Student: The target is an ABM domain-containing protein, with this sequence: MKFVQIIDFETERLDEMEQLLEGARQRMEGQEGGPTHRILLKDRDTPGRYLAVIEFESFEEAMRNNERPETSQMAEQLGALCTRAPRFVNCDLVDSRELK

The starting binder is this nanobody: EVQLVESGGGLVQPGGSLRLSCAASGRISDLKMMAWYRQAPGKGRELVAGIIGDEYTKYADSVKGRFTISRDNAKNTLYLQMNSLRPEDTAVYYCAATSENLGYYYLKKPEAYDYWGQGTLVTVSS

Predicted structure:
């Protein structure tokens, strides 16, 4: 069963966060494991608030990813760009469908 | 206000086992992040094991494979099973919790936790 993290965060420095995320994606290119899909959402009603939806092939892959040293470094760098501590929701993917 | 009360500490010989319990005064399922910390004499407080929900866990390298964190929502209790105990495991062990899921990285940050128990002493000695 696929595993999904929803990350609720606030930042005034989204461009810097996107640069960090793109660097991480490039380092993971061609490698096994790690995040498989990402959706980034901007809250229309709360300026500076965003939701990231990060998909993994499984809970076990997400836990394996957490143990990588570069993941801790990335988490620290991203956290420094946030105006508050991010909040997480850990989910199992129950259903995903294309409706058109 | 949540209160946390640790129990199960004591004197044990090297190679022995202990199980620590941390009873919570509120619903434990409302405490999204929980952890065991320890403090040895003359040292700072350090993460031993943390848990987000029931299965999303982190262990200090020094205890991996020997210690297991778990929680029982029906009994409103967080556990730490400690096996293959060593003299360097001697410390006061603290239960910590907060109501927010601040993510895996924050499990090792003492400032993430709003509630702390008073501690239970574990002594590993011959």
């Amino acid at each position: 069963m696929k595993f999904v993290q929803i990350i609720d965060f606030e930042t005034e420095r989204l461009d810097e966060m996107e640069q960090l995320l793109e660097g991480a994606r490039q380092r993971m290119e061609g490698q096994e494991g790690g995040p498989t899909h990402r959706i980034l959402l901007k809250d229309r009603d709360t300026p500076g608030r965003y939701l990231a939806v990060i998909e993994f092939e499984s809970f076990e892959e997400a836990m394996r990813n957490n143990e990588r040293p570069e993941t801790s470094q990335m988490a620290e760098q991203l956290g420094a760009l946030c105006t508050r501590a991010p909040r997480f929701v850990n989910c199992d993917l129950v259903d995903s469908r294309e409706l058109k | 206000e949540v209160q946390l009360v640790e129990s199960g500490g004591g004197l044990v010989q090297p190679g022995g086992s202990l199980r620590l319990s941390c009873a919570a005064s509120g619903r434990i399922s409302d405490l999204k992040m929980m952890a065991w910390y320890r403090q040895a004499p003359g040292k700072g407080r350090e993460l031993v094991a943390g848990i987000i929900g029931d299965e999303y866990t982190k262990y200090a390298d020094s205890v991996k494979g020997r210690f297991t964190i778990s929680r029982d929502n029906a009994k409103n209790t967080l556990y730490l099973q400690m096996n293959s105990l060593r003299p360097e495991d001697t410390a006061v062990y603290y239960c910590a919790a907060t109501s927010e899921n601040l993510g895996y990285y924050y499990l090792k940050k003492p400032e993430a936790y709003d509630y702390w128990g008073q501690g239970t002493l574990v002594t590993v000695s011959s």

All structures and binding effects here are computed estimates, untested by experiment.

In the first round, what happens to binding if we go with E55Y and L102Y in the nanobody?

Tutor: It is predicted to get much weaker. In CDR2, Y55 keeps the glutamate's contact with target F59 and adds a hydrogen bond to target N90. In CDR3, L102 only grazes the target, whereas Y102 rests against its A85 and R87. But the pose shifts, and binder Y56 loses its hydrogen bonds to target Q5 and N66 and its contact with F59. Those losses may outweigh the gains, and the starting design stays.

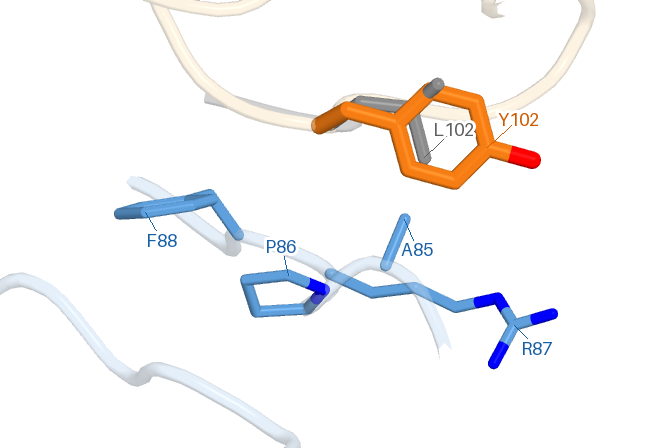
L102Y near target A85, P86, R87 and F88, with the old side chain gray, the new one orange and target residues blue. The close-ups each come from a single predicted structure, whose polar contacts are dashed; some don't hold up in repeat predictions, and the text doesn't count them.

Student: Is the E55I, T57F variant an upgrade or a downgrade for binding?

Tutor: A large predicted downgrade. Binder E55 originally lies against target F59, and binder T57 skims target M63. The variant has no reliable placement, so its contacts are unknown. Adding hydrophobic side chains beside a hydrophobic patch is apparently not enough.

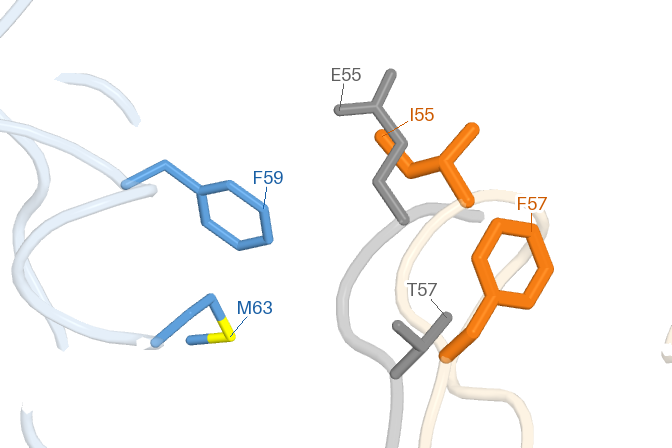
E55I and T57F beside target F59 and M63.

Student: What happens to binding in the G103W, Y106V variant?

Tutor: It is expected to drop sharply. Beforehand, binder G103 just reaches target F88 and binder Y106 leans on target A85; afterwards, no dependable complex emerges. Tryptophan may crowd the loop where glycine fits, but its effect can't be separated from the loss of the tyrosine.

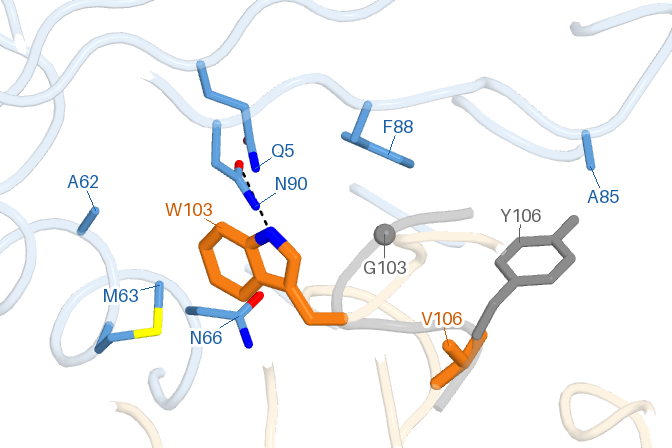
G103W and Y106V, with target residues including N66, A85 and F88.

Student: Does the L31F, L102Y variant gain or lose affinity compared with the best design so far?

Tutor: It gains predicted affinity, and both mutations carry forward. Where L102 only brushes target A85, P86 and F88, Y102 settles against A85 and R87. A broad ring plausibly suits alanine's methyl group and arginine's long side chain. Binder position 31, in CDR1, has no lasting target contact either way, though it could help indirectly. Since L102Y also appears in round one, E55Y looks like the problem there.

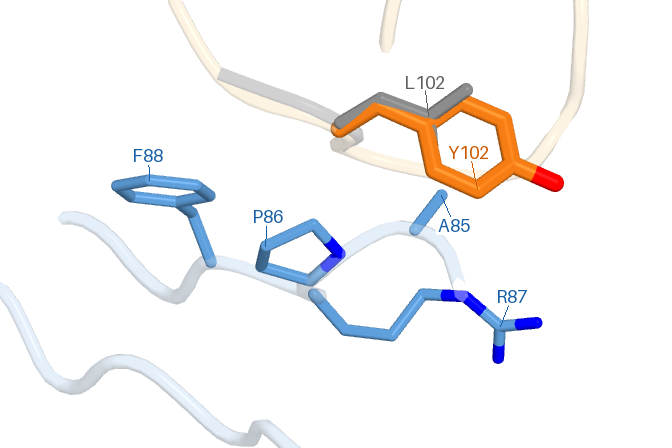
L102Y alongside target A85, P86, R87 and F88.

Student: With Y56H and G103N, does the binder still hold on as well as before?

Tutor: No, it is predicted to hold on far less well. Binder Y56 hydrogen-bonds to target Q5 and N66 and covers F59 and M63, while binder G103 sits at the edge of target F88. The variant can't be placed with confidence. Histidine offers less hydrophobic surface and asparagine needs more room than glycine, so either could be responsible.

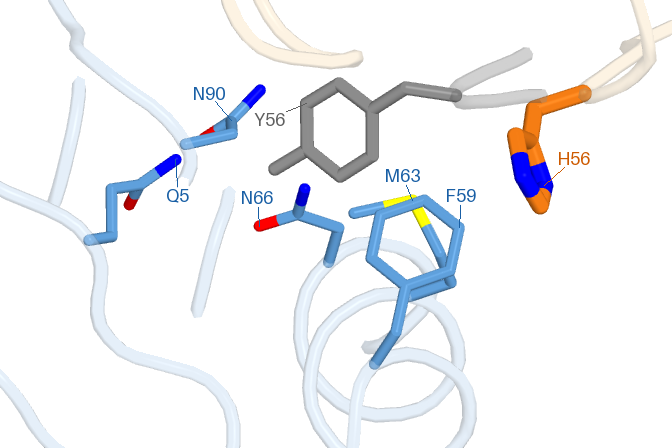
Y56H among target Q5, F59, M63, N66 and N90.

Student: What is the prediction for complex formation with M34L and S99R?

Tutor: It is expected to be essentially unaffected, and neither mutation is kept. Neither binder position steadily touches the target, before or after. Elsewhere, binder Y56 gains contact with target N90, while binder Y104 loses a hydrogen bond to target E67.

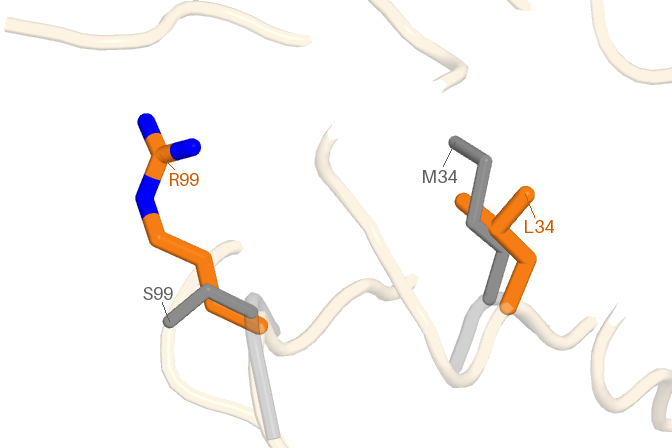
M34L and S99R, with no target residue near enough to draw.

Student: What happens to binding if we go with Y102L and Y104I?

Tutor: Predicted binding gets far weaker. The binder gives up two rings: Y102, against target A85 and R87, and Y104, which touches target N66 and hydrogen-bonds to E67. No trustworthy pose results. The aliphatic replacements lack both the flat faces and the hydroxyls, which may explain the drop.

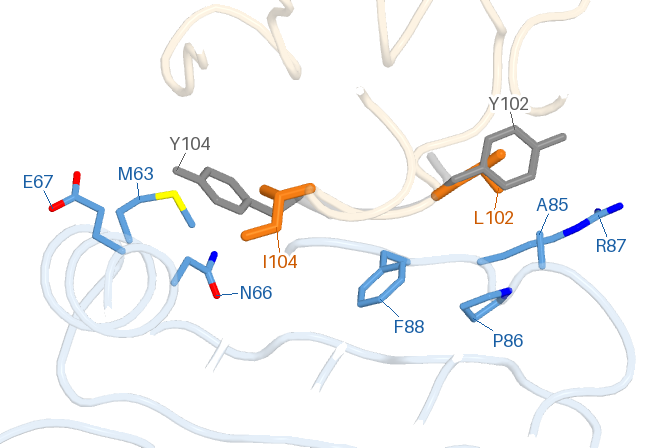
Y102L and Y104I, with target residues including N66, E67, A85 and R87.

Student: Is S99R with P110E an upgrade or a downgrade?

Tutor: Neither; it is modelled as a sideways move, and the best design so far stands. Old and new residues alike make no persistent target contact. Binder Y56 again picks up target N90, without evident benefit.

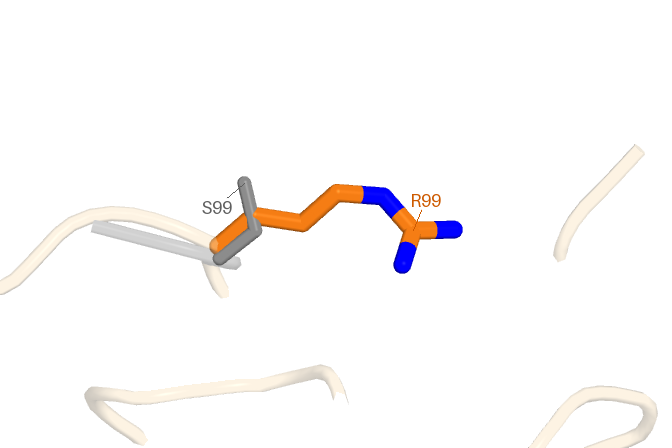
S99R, with no target residue within drawing range.

Student: What happens to binding in the E100T, Y102I variant?

Tutor: It is expected to fall steeply. Binder E100 forms a salt bridge with target R87, while binder Y102 lies against that same arginine and target A85. The variant's placement is uncertain, but removing both the negative charge and the ring probably leaves R87 without a good partner.

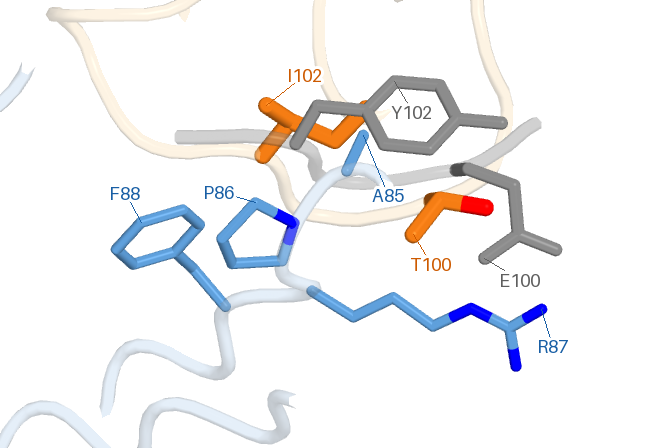
Y102I and E100T near target A85, P86, R87 and F88.

Student: Does Y56D with Y102F gain or lose affinity against the best design so far?

Tutor: It loses a great deal of predicted affinity. F102 preserves the tyrosine's contacts with target A85 and R87. D56, however, keeps only target M63, giving up F59 and the hydrogen bonds to Q5 and N66. Binder K64 and Y104 lose their polar links to target E67, with Y104 bonding to N66 instead, and binder N101 loses a hydrogen bond to the backbone of target F88. The likelier culprit is the short, charged aspartate beside a hydrophobic patch.

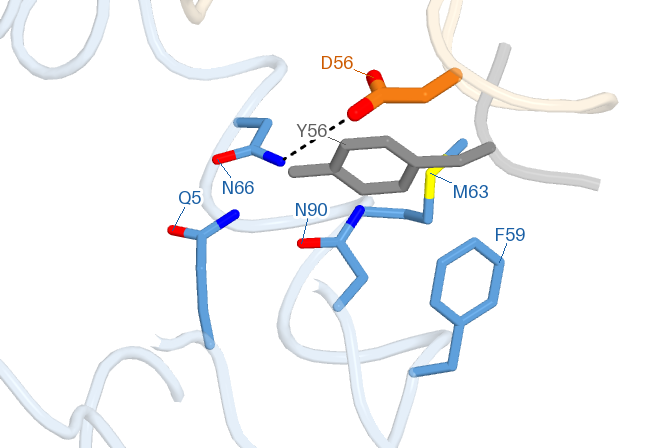
Y56D among target Q5, F59, M63, N66 and N90.

Student: Does the Y102T, Y105G variant hold onto the target as well as before?

Tutor: No, its computed hold is much poorer. Binder Y102 covers target A85 and R87, and binder Y105 meets A75 on a target helix. The replacements yield no convincing pose, perhaps because threonine and glycine are too small to fill those spaces.

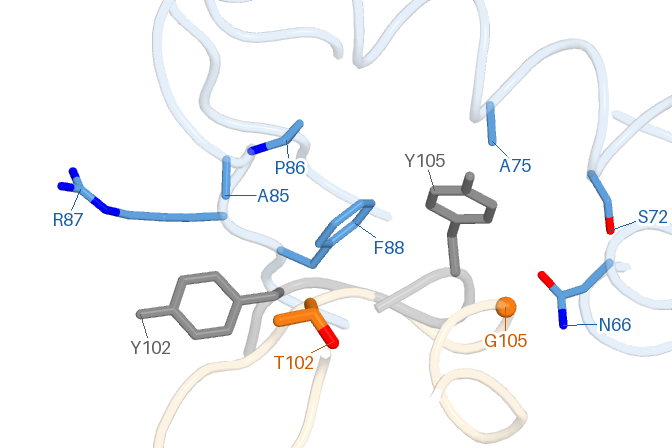
Y102T and Y105G, with target residues including S72, A75, A85 and R87.

Student: How should Y102D and Y105K affect complex formation?

Tutor: It is predicted to be strongly disfavoured. The same two rings, facing target A85, R87 and A75, now give way to charges, and the binding geometry is unresolved. Aspartate might seem a match for R87, but charged groups are costly to strip of water and probably suit the alanines poorly.

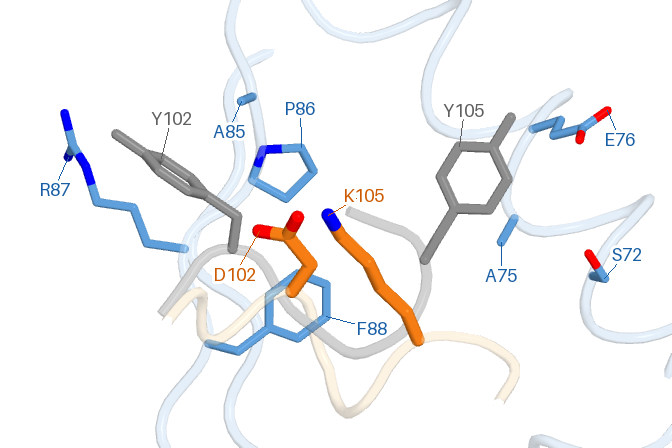
Y105K and Y102D, with target residues including A75, E76, A85 and R87.

Student: What happens to binding if we go with Y56M and Y106L?

Tutor: It is predicted to improve, making this the best design so far. M56 gives up the hydrogen bonds to target Q5 and N66 but stays against F59 and M63, which plausibly suit a flexible hydrophobic chain. L106 only grazes target A85, where Y106 rested on A85 and P86.

Elsewhere, binder Y104 gains contact with target M63, and binder Y105 with target N66. Binder K64 and Y104 lose their links to target E67, and binder E100 fits less closely against target R87 while keeping its salt bridge. A snugger fit on the helical surface may explain the gain, but neither mutation can be credited alone.

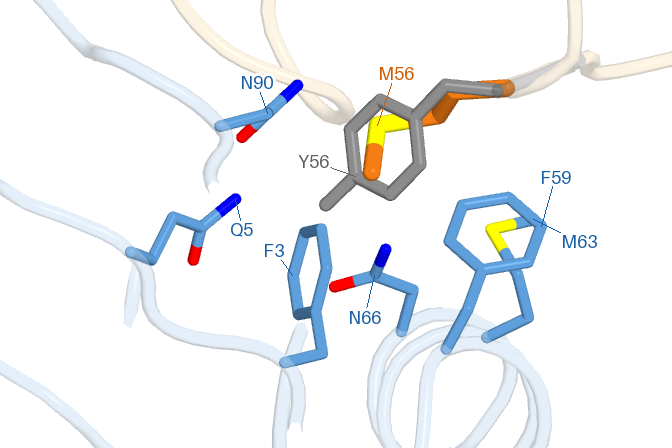
Y56M, with target residues including Q5, F59, M63 and N66.

Student: Is the Y102N, G103Q variant an upgrade or a downgrade?

Tutor: A predicted downgrade. Binder position 102 leaves target A85 and R87 to touch F88 and hydrogen-bond to its backbone, and Q103 meets F88 more fully than glycine does. Binder K58 and Y104 also gain links to target E67. However, binder N101 loses its hydrogen bonds to target F88, including the backbone-to-backbone one, and binder E55 leaves target F59. The original pairing with the target strand seems worth more than the new contacts.

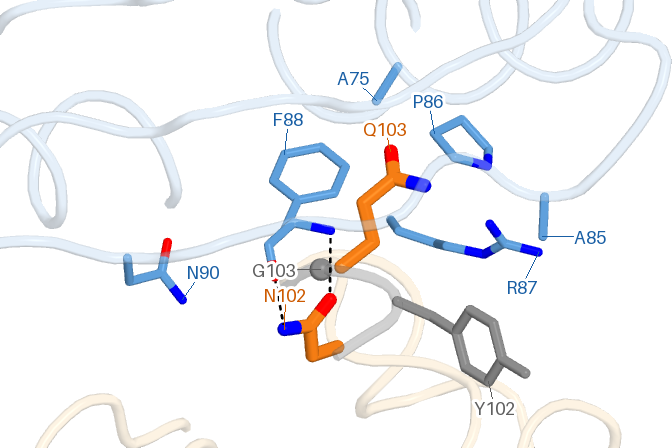
Y102N and G103Q, with target residues including A85, R87 and F88.

Student: What happens to binding in the E100W, Y104T variant?

Tutor: It is expected to go down. The nanobody takes a different pose. In place of the salt bridge to target R87, W100 lies among target F3, F59, A62, M63, N66 and N90. Binder position 104 leaves target M63 and N66 to hydrogen-bond with E76. The large tryptophan may draw the loop toward the hydrophobic patch at the expense of the overall fit.

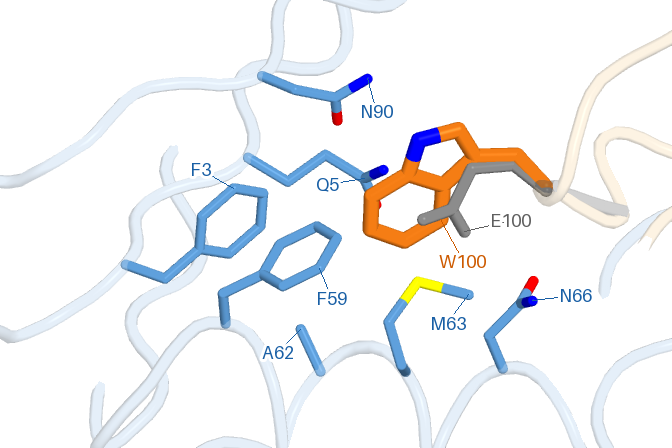
E100W, with the old binder laid onto the new pose, near target F3, F59, M63 and N66.

Student: Does Y105T with L106Y gain or lose affinity relative to the best design so far?

Tutor: Neither; predicted affinity is about the same, and the pair is not kept. T105 retains target S72 and A75 but loses T71 and N66, including a hydrogen bond to the N66 backbone. Y106 restores fuller contact with target A85, binder E100 moves snugly against target R87, and binder K109 gains a salt bridge to target E76. The gains may offset the losses.

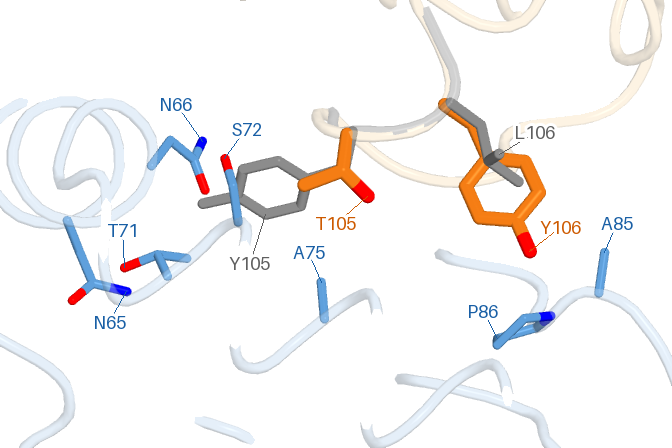
Y105T and L106Y, with target residues including N66, S72, A75 and A85.

Student: With I52N and M56T, does the binder still hold on as well?

Tutor: No, its modelled grip is far weaker. Binder I52 only skims target N90, while binder M56 sits against target F59 and M63. The variant has no reliable pose. Threonine may be too short and polar for that patch, although I52N could also unsettle CDR2.

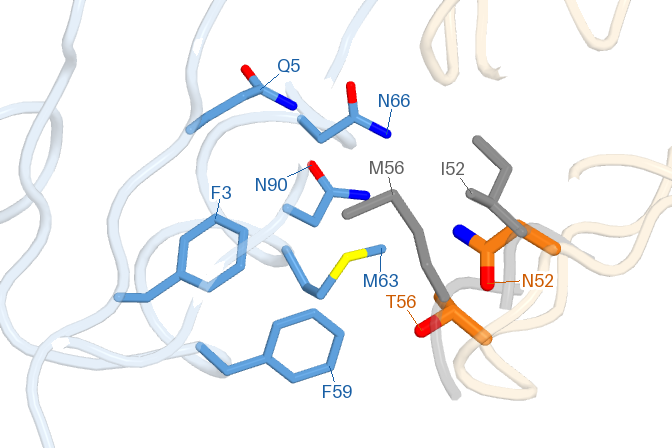
M56T and I52N, with target residues including F59, M63 and N90.

Student: What is the prediction for complex formation with M56Y and Y102L?

Tutor: It is expected to be heavily disfavoured. Y56 keeps target F59 and M63, adds N90, and touches and hydrogen-bonds to N66. Binder K64 also regains its salt bridge to target E67. But L102 merely brushes the stretch from target A85 to F88, and binder Y104 loses target M63. Since tyrosine at 56 is compatible with the gain in round four, losing the ring at 102 is the likelier main cause.

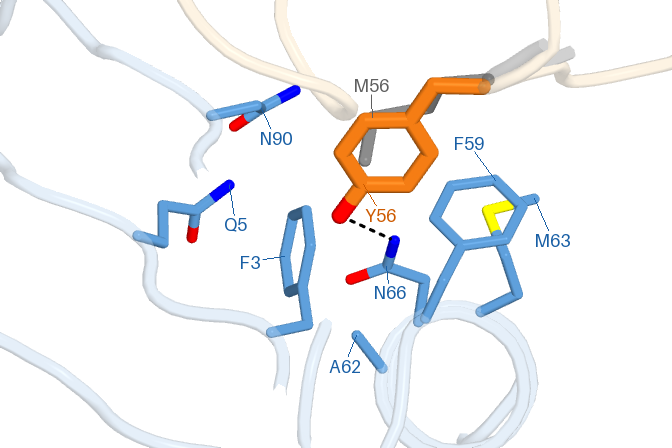
M56Y, with target residues including F59, M63, N66 and N90.

Student: Which design is best overall?

Tutor: The one from round thirteen, carrying L31F, Y56M, L102Y and Y106L. It is predicted to bind far better than the start, with a confidently modelled interface.

Its sequence is: EVQLVESGGGLVQPGGSLRLSCAASGRISDFKMMAWYRQAPGKGRELVAGIIGDEMTKYADSVKGRFTISRDNAKNTLYLQMNSLRPEDTAVYYCAATSENYGYYLLKKPEAYDYWGQGTLVTVSS

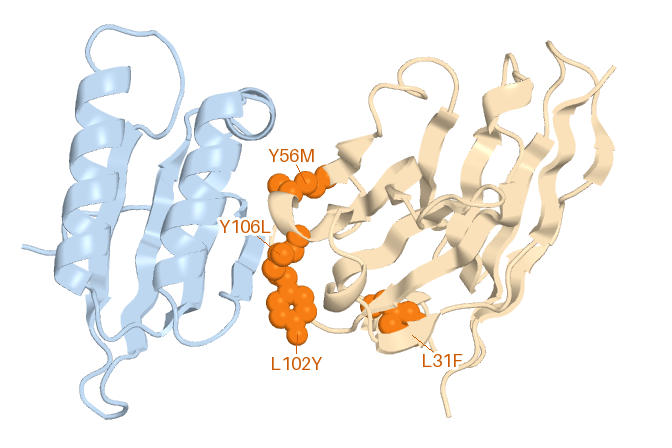
The final complex, with the target pale blue, the binder pale orange and side chains that differ from the start as orange spheres.

Student: So what does this target want from a binder?

Tutor: The predictions favour covering two surfaces. Along the target's stretch from A85 to F88, they favour an acidic binder E100 paired with R87, binder N101 hydrogen-bonded to the F88 backbone, and a tyrosine ring at binder 102 against A85 and R87.

On the helical surface, they favour a sizeable hydrophobic side chain at binder 56, such as methionine, against target F59 and M63, with binder E55 retained beside it. Binder Y104 covers target M63 and N66, and binder Y105 spans target N66, T71, S72 and A75, though threonine serves about as well when paired with Y106.

Because the mutations come in pairs, individual roles remain inferences. Still, the predictions argue against short polar or charged residues at binder 56, non-aromatic ones at 102, anything larger than glycine at 103, and new contacts that come at the cost of the backbone pairing with target F88.